A histidine in a surface loop sat at the center of this site, with three aromatic side chains of the starting nanobody (VHH) gathered around it. The target was a protein-tyrosine-phosphatase from Campylobacterales. Every structure and binding effect here was predicted by computer, and none was measured.

Target sequence: MKSIIFVCLGNICRSSLAEGVANQRVKELGLNVKIESAGLSRYHNGEAPCALSQEIAKKHGLDISHQISQHTSEFDLGSFDLVVALDESNKKELLSMGLSNVKKLGDFGFGGKGVADLYYEPHKEEEVWEMVSVGVEKILEEMF

Starting nanobody: EVQLVESGGGLVQAGGSLRLSCVASGIIISDNMMAWYRQPPGNERDWVATIYKDKIRYADSVKGRFTVSRDNAKNTLYLQMNSLEPEDTATYYCWDKDNQIWGQGTLVTVSS

The predicted pose of the binder on its target:
């Protein structure tokens, strides 16, 4: 069984959304893939996904309201087939931990562009949805 | 075989209480992210509550009325439902996120 973990800073706006999109797509395609998400900071641990990410997901028929933010230390990141960073800062921190299995979501269809953090840029929700949904699709296409 | 089996549903008058159980077999749920969902007749399945380790979150519609607990010795998740309203009528499902397994559900009917 293949495994993917999405990693951003807080695990509330970006990686939480990516996990939801990936799980929905894996179910639609009948794939047997483990999908997780986590944050590089403990600041938001225990919190729900941010309201904007829940709203944009709901507009597209996706329910992520069940999620609880968790820190990357809950996982053995090196054991995943792919660790997906949401931006360059996330990727650099993950690489500094000695990981070799790290790619950015934006590498999959957006020239390596970082996914905007809706916590700080709430007006970019449609852009974030597009990048996440296309990126997840391309990741699954490359893995299968 | 891995299963989740809900029980405790039934018919109850508005203002009443019920306690639902979700018994897991074939897996240990003590540290899993577990959730309760409900599906009102003719509607989509709605999130009710999530428990992960010592953290619990509730949907706004049930806050203060519903309580989730877990008994690790019995490998069982509970949903205590108080001050029930007709809008709480639904089939209630437990879900293990870690194993991606749903129970078969238990019907709760709240009469006015």
């Amino acid at each position: 069984m293949k495994s993917i973990i999405f990693v951003c800073l807080g695990n509330i706006c970006r990686s939480s959304l990516a996990e939801g999109v990936a799980n929905q797509r894996v179910k639609e395609l009948g794939l047997n893939v483990k999908i997780e998400s986590a944050g590089l900071s403990r600041y938001h641990n225990g919190e729900a996904p941010c309201a904007l990410s829940q709203e944009i997901a709901k507009k597209h028929g996706l329910d992520i309201s069940h999620q609880i933010s968790q820190h990357t230390s809950e996982f053995d990141l090196g054991s995943f087939d792919l660790v997906v960073a949401l931006d360059e800062s996330n990727k650099k921190e993950l690489l500094s931990m000695g990981l070799s299995n790290v790619k950015k979501l934006g590498d999959f269809g957006f020239g390596g562009k970082g996914v905007a953090d809706l916590y700080y840029e709430p007006h970019k929700e449609e852009e974030v949805w597009e990048m996440v949904s296309v990126g997840v699709e391309k990741i699954l296409e490359e893995m299968f | 075989e891995v299963q989740l089996v809900e029980s405790g549903g039934g018919l109850v008058q508005a203002g009443g209480s019920l306690r639902l159980s979700c018994v897991a077999s074939g897996i240990i749920i003590s540290d899993n992210m577990m959730a309760w969902y409900r599906q009102p007749p003719g509607n989509e399945r709605d999130w009710v509550a999530t428990i992960y380790k010592d953290k619990i979150r509730y949907a706004d519609s049930v806050k203060g009325r519903f309580t989730v607990s877990r008994d690790n010795a019995k490998n069982t998740l509970y949903l205590q439902m108080n001050s029930l309203e007709p809008e709480d009528t639904a089939t209630y499902y437990c879900w293990d996120k870690d194993n991606q397994i749903w129970g078969q559900g238990t019907l709760v009917t709240v009469s006015s």

Numbering is sequential along each chain, with no antibody scheme applied. The histidine was target H66, met by binder Y37, W47 and W95. The binder's CDR2 lay along the same loop, past target I68 and Q70, while binder K53 formed a salt bridge with target E74 and binder K97 with target E19 and E36.

The first step modeled D98->N in CDR3, and it appeared to impair binding. Binder D98 had no steady partner on the target, and the asparagine variant could not be placed with confidence, so the contacts did not explain the loss. The starting design was kept.

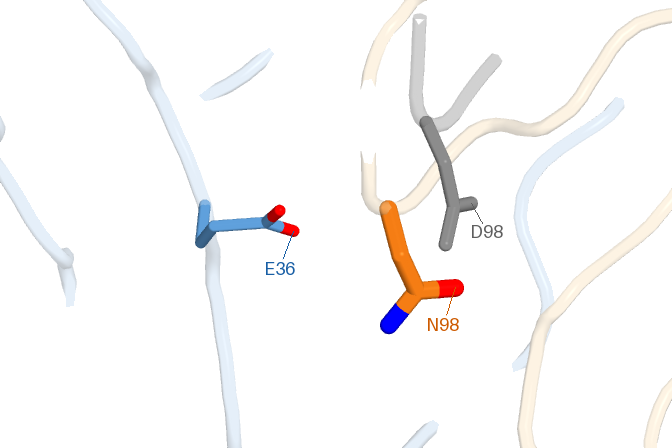
D98->N near target E36, with the old side chain in gray, the new one in orange and the target in blue. These views use one predicted model apiece and draw its polar contacts as dashes; the text follows the consensus of the predictions, so the two can differ.

Y52->L in CDR2 was worth a look, because it greatly improved predicted binding. The tyrosine had hydrogen-bonded to target Q70 and rested against it. Leucine gave up that bond but touched both Q70 and target I68, suggesting that nonpolar contact was worth more here than an exposed hydrogen bond, which has to compete with water. L52 was carried forward.

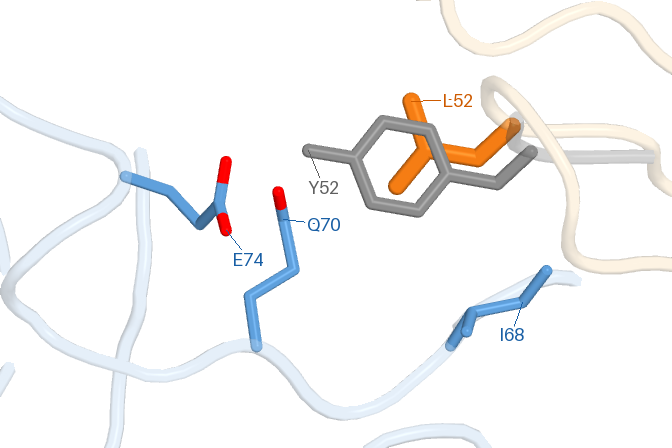
Y52->L with target I68, Q70 and E74.

The predicted binding outcome for M33->Y in CDR1, compared with the best design so far, was a wash. Methionine had leaned on target I68, whereas tyrosine hydrogen-bonded to the I68 backbone and lay against target Q70. That looked like an even trade, and M33 stayed.

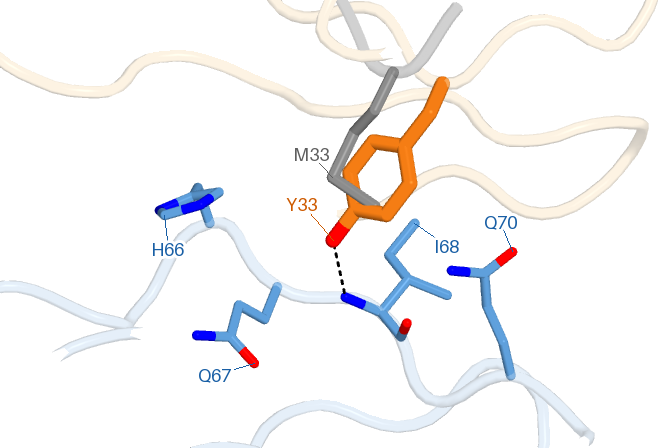
M33->Y with target H66, Q67, I68 and Q70.

K55->E in CDR2 was expected to weaken binding. Both side chains lay against target G46 and I68, so packing offered no explanation. Charge may have mattered, since the mutation put an acid near the loop carrying target E47. The lysine was retained.

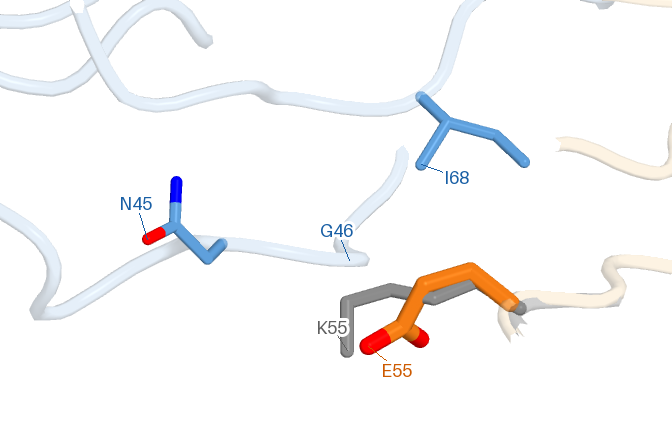
K55->E with target N45, G46 and I68.

The next step modeled R57->K in CDR2, which appeared to impair binding severely. Arginine had packed against target A48 and I68 and hydrogen-bonded to the backbone of target S65 and Q67. With lysine, no reliable pose emerged. The charge was unchanged, so the likely requirement was the flat guanidinium group, which can reach neighboring backbone carbonyls at once. R57 stayed.

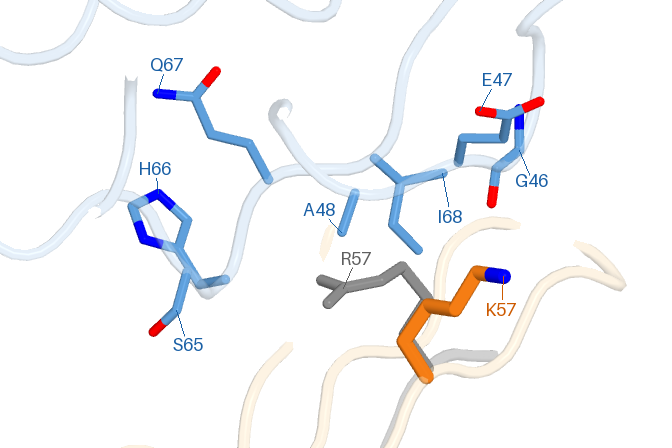
R57->K with target G46 to A48 and S65 to I68.

T50->R/K97->N, in CDR2 and CDR3, deserved a look because it sharply reduced predicted binding. Binder T50 had hydrogen-bonded to the backbone of target H66 and touched H66 and I68, while binder K97 had paired with target E19 and E36. The variant found no convincing placement and was dropped. Crowding by arginine, the missing salt bridges or both could have been responsible.

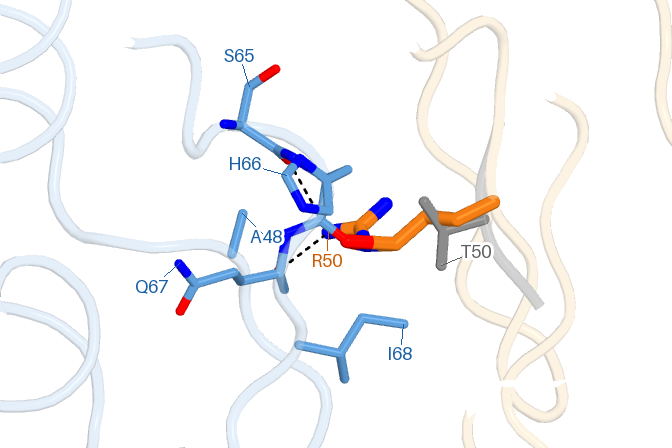
T50->R with target A48 and S65 to I68.

Against the best design so far, the computed binding outcome for M33->Y/L52->Y was a large loss. Binder M33 and L52 had both rested on target I68, and with two tyrosines the pose became uncertain. M33->Y alone had been neutral, while L52->Y reversed a large gain, so position 52 was the likelier cause. Neither mutation was kept.

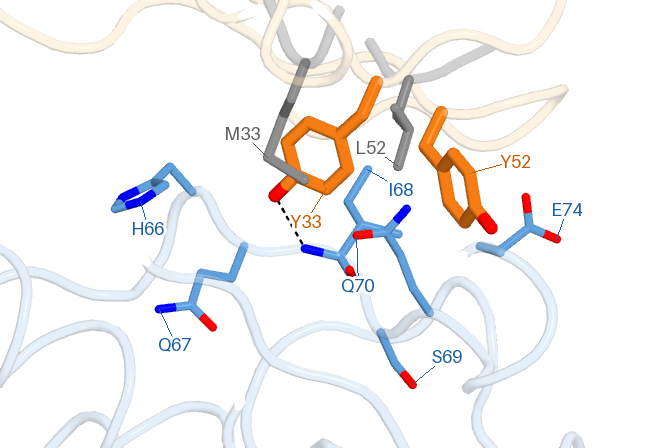
M33->Y/L52->Y with target H66 to Q70 and E74.

T50->S/K55->R, both in CDR2, was expected to improve binding. Serine kept the hydrogen bond to the target H66 backbone and the contact with I68, though it no longer packed against H66. Arginine held on to target G46 and I68 and also reached N45, and binder M33 picked up target Q67. Broader coverage of the loops may have helped, but neither mutation was tried alone. Both were carried forward.

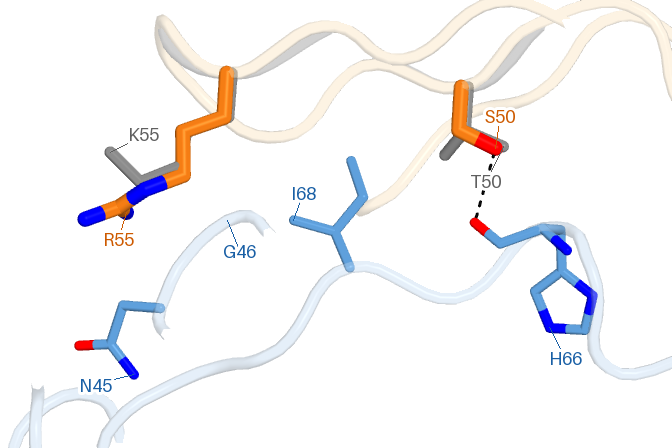
T50->S/K55->R with target N45, G46, H66 and I68.

What was modeled next was M33->S, and it appeared to leave binding unaffected. Methionine had been touching target Q67 and I68, and the short serine made no lasting contact. The methionine's packing therefore seemed to add little overall, but with nothing gained, M33 remained.

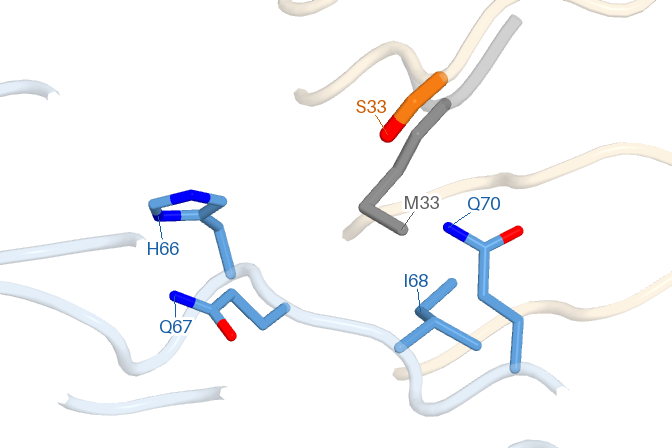
M33->S with target H66, Q67, I68 and Q70.

L52->Y/R55->D was notable because it badly impaired predicted binding. Binder L52 had covered target I68 and Q70, and binder R55 had covered target N45, G46 and I68. The variant had no trustworthy pose and was set aside. The loss agreed with earlier steps disfavoring tyrosine at 52 and an acid at 55, though their shares could not be separated.

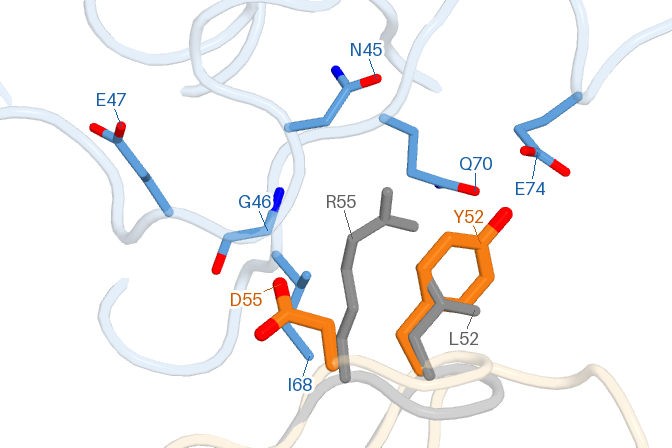
L52->Y/R55->D laid onto the earlier design's pose, with target N45 to E47, I68, Q70 and E74.

For M33->L, the predicted binding outcome relative to the best design so far was a gain. Leucine touched target Q67 and I68 just as methionine had, so the contacts alone did not explain it. A branched, less flexible side chain may have made similar packing at a lower cost in lost motion. L33 was carried forward.

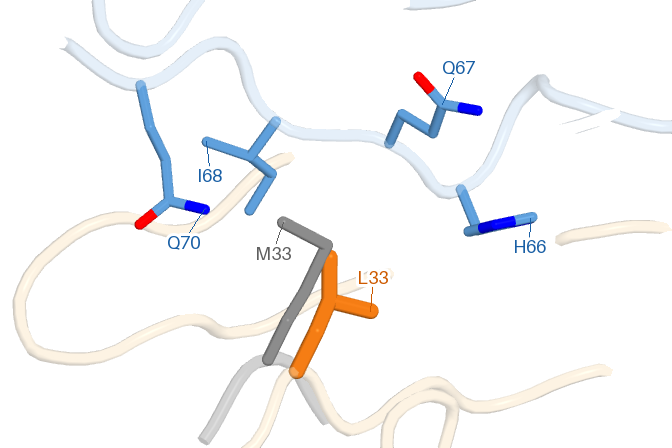
M33->L with target H66, Q67, I68 and Q70.

D98->N, tried again on this newer background, was expected to weaken binding greatly. Binder D98 now sat near the like charge of target E36, so neutralizing it might have seemed helpful. Yet asparagine only grazed E36, and binder R55 lost its contacts with target N45 and G46. That hinted at a wider shift in the pose, which the local chemistry did not explain. D98 stayed.

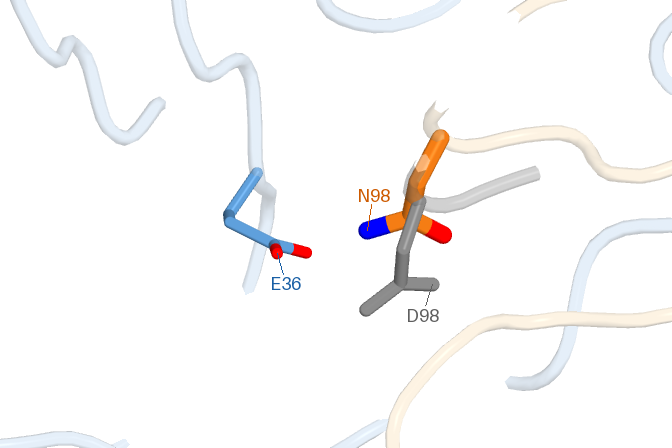
D98->N beside target E36.

The following step modeled L52->F/D54->S in CDR2, and binding appeared about the same. Phenylalanine touched target Q70 and F75 in place of I68 and Q70, while neither residue at binder position 54 engaged the target steadily. Binder L33 lost target Q67 and I68, binder K53 went from a salt bridge to simple packing with target E74, and binder K97 gained a hydrogen bond to the target I35 backbone. The pair was not kept, but tolerance of the ring suggested that tyrosine's problem at 52 had been its hydroxyl.

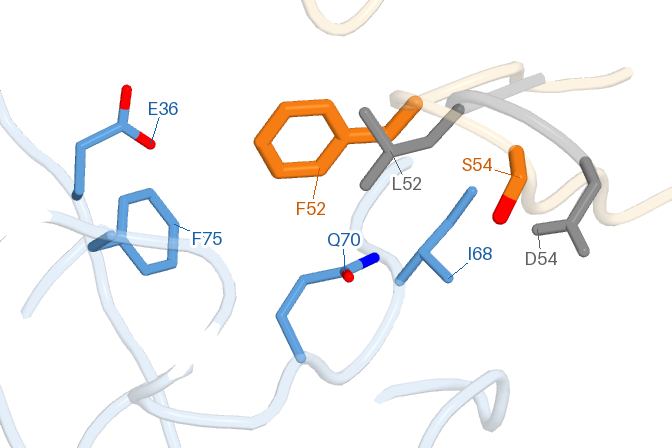
L52->F/D54->S with target E36, I68, Q70 and F75.

D54->S alone was worth examining, because it did not move predicted binding. Neither side chain made a steady target contact. This also suggested that phenylalanine had been roughly neutral by itself in the previous step. D54 was retained.

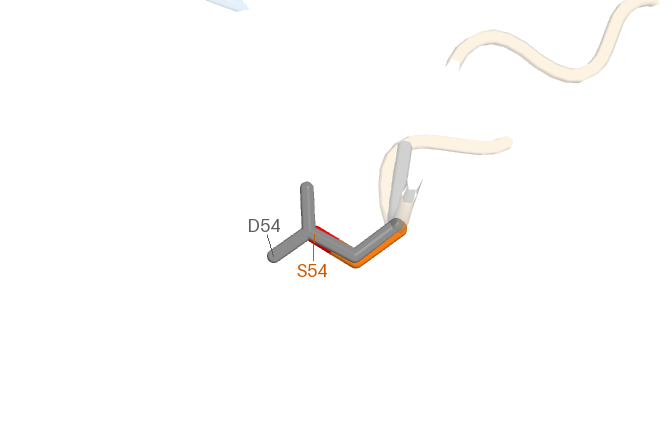
D54->S, with no target residue close enough to be drawn.

The computed binding outcome for D98->G/N99->D in CDR3, set against the best design so far, was a gain. Glycine removed the acid near target E36, though neither new residue held a target contact. Instead, binder Q100 settled against target N23, hydrogen-bonding to its backbone, and made a backbone hydrogen bond with target K27, while binder K97 stopped touching target H66. Charge relief alone was an unlikely reason, since D98->N had lost twice. Glycine's flexibility, the relocated acid or both may have let the loop rearrange. Both mutations were kept.

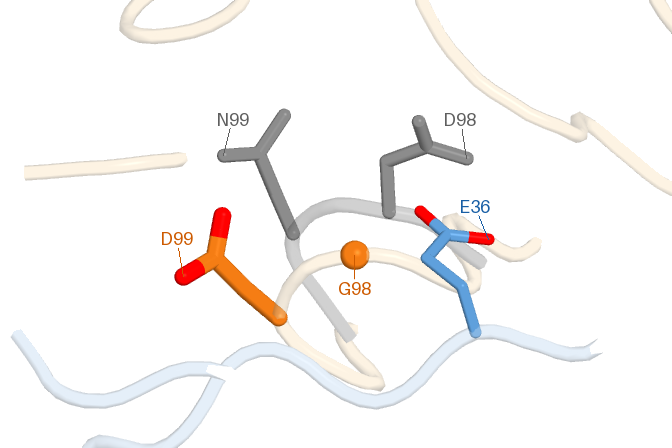
D98->G/N99->D near target E36.

K97->H in CDR3 was expected to weaken binding greatly. Lysine had lain against target E19 and formed salt bridges with E19 and E36, whereas histidine, shorter and mostly uncharged, managed only a hydrogen bond to E19. Binder L33 also lost contact with target H66 and Q67, and binder Q100 lost its bond to the target N23 backbone. The lysine probably anchored this side of the interface, and it stayed.

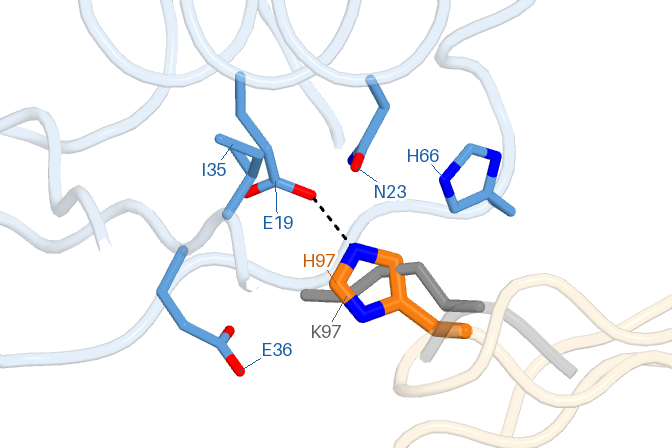
K97->H with target E19, N23, I35, E36 and H66.

The best design overall carried M33->L/T50->S/Y52->L/K55->R/D98->G/N99->D. Its predicted binding was far better than that of the start, and its interface was modeled with confidence.

Final nanobody: EVQLVESGGGLVQAGGSLRLSCVASGIIISDNLMAWYRQPPGNERDWVASILKDRIRYADSVKGRFTVSRDNAKNTLYLQMNSLEPEDTATYYCWDKGDQIWGQGTLVTVSS

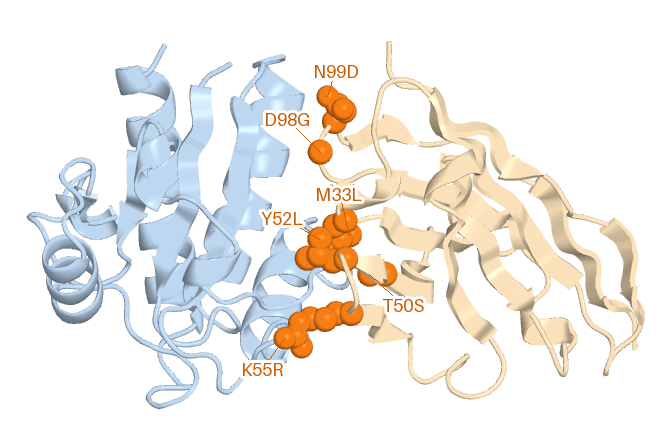
The whole final complex, with the target in pale blue, the binder in pale orange and the side chains that differ from the start as orange spheres.

Taken together, the predictions favored a binder that gripped the target loop from S65 to Q70 and met the nearby glutamates with positive charge. The clearest needs were arginine at binder position 57, bonding to the loop's backbone, and lysine at 97, bridging target E19 and E36. Leucine was favored at binder positions 33 and 52 for nonpolar packing along the loop, although 33 was fairly permissive and 52 accepted phenylalanine. Serine at 50 with arginine at 55 was favored as a pair, as was glycine at 98 with aspartate at 99, which came with binder Q100 reaching target N23 and K27. Binder Y37, W47 and W95 around target H66, and binder K53 opposite target E74, remained in the interface but were never varied.

On the binder, the predictions argued against tyrosine at 52, an acid at 55, asparagine at 98 and the T50->R/K97->N combination. They also argued against mild-looking swaps at the two anchors, where lysine could not stand in for R57, nor histidine for K97.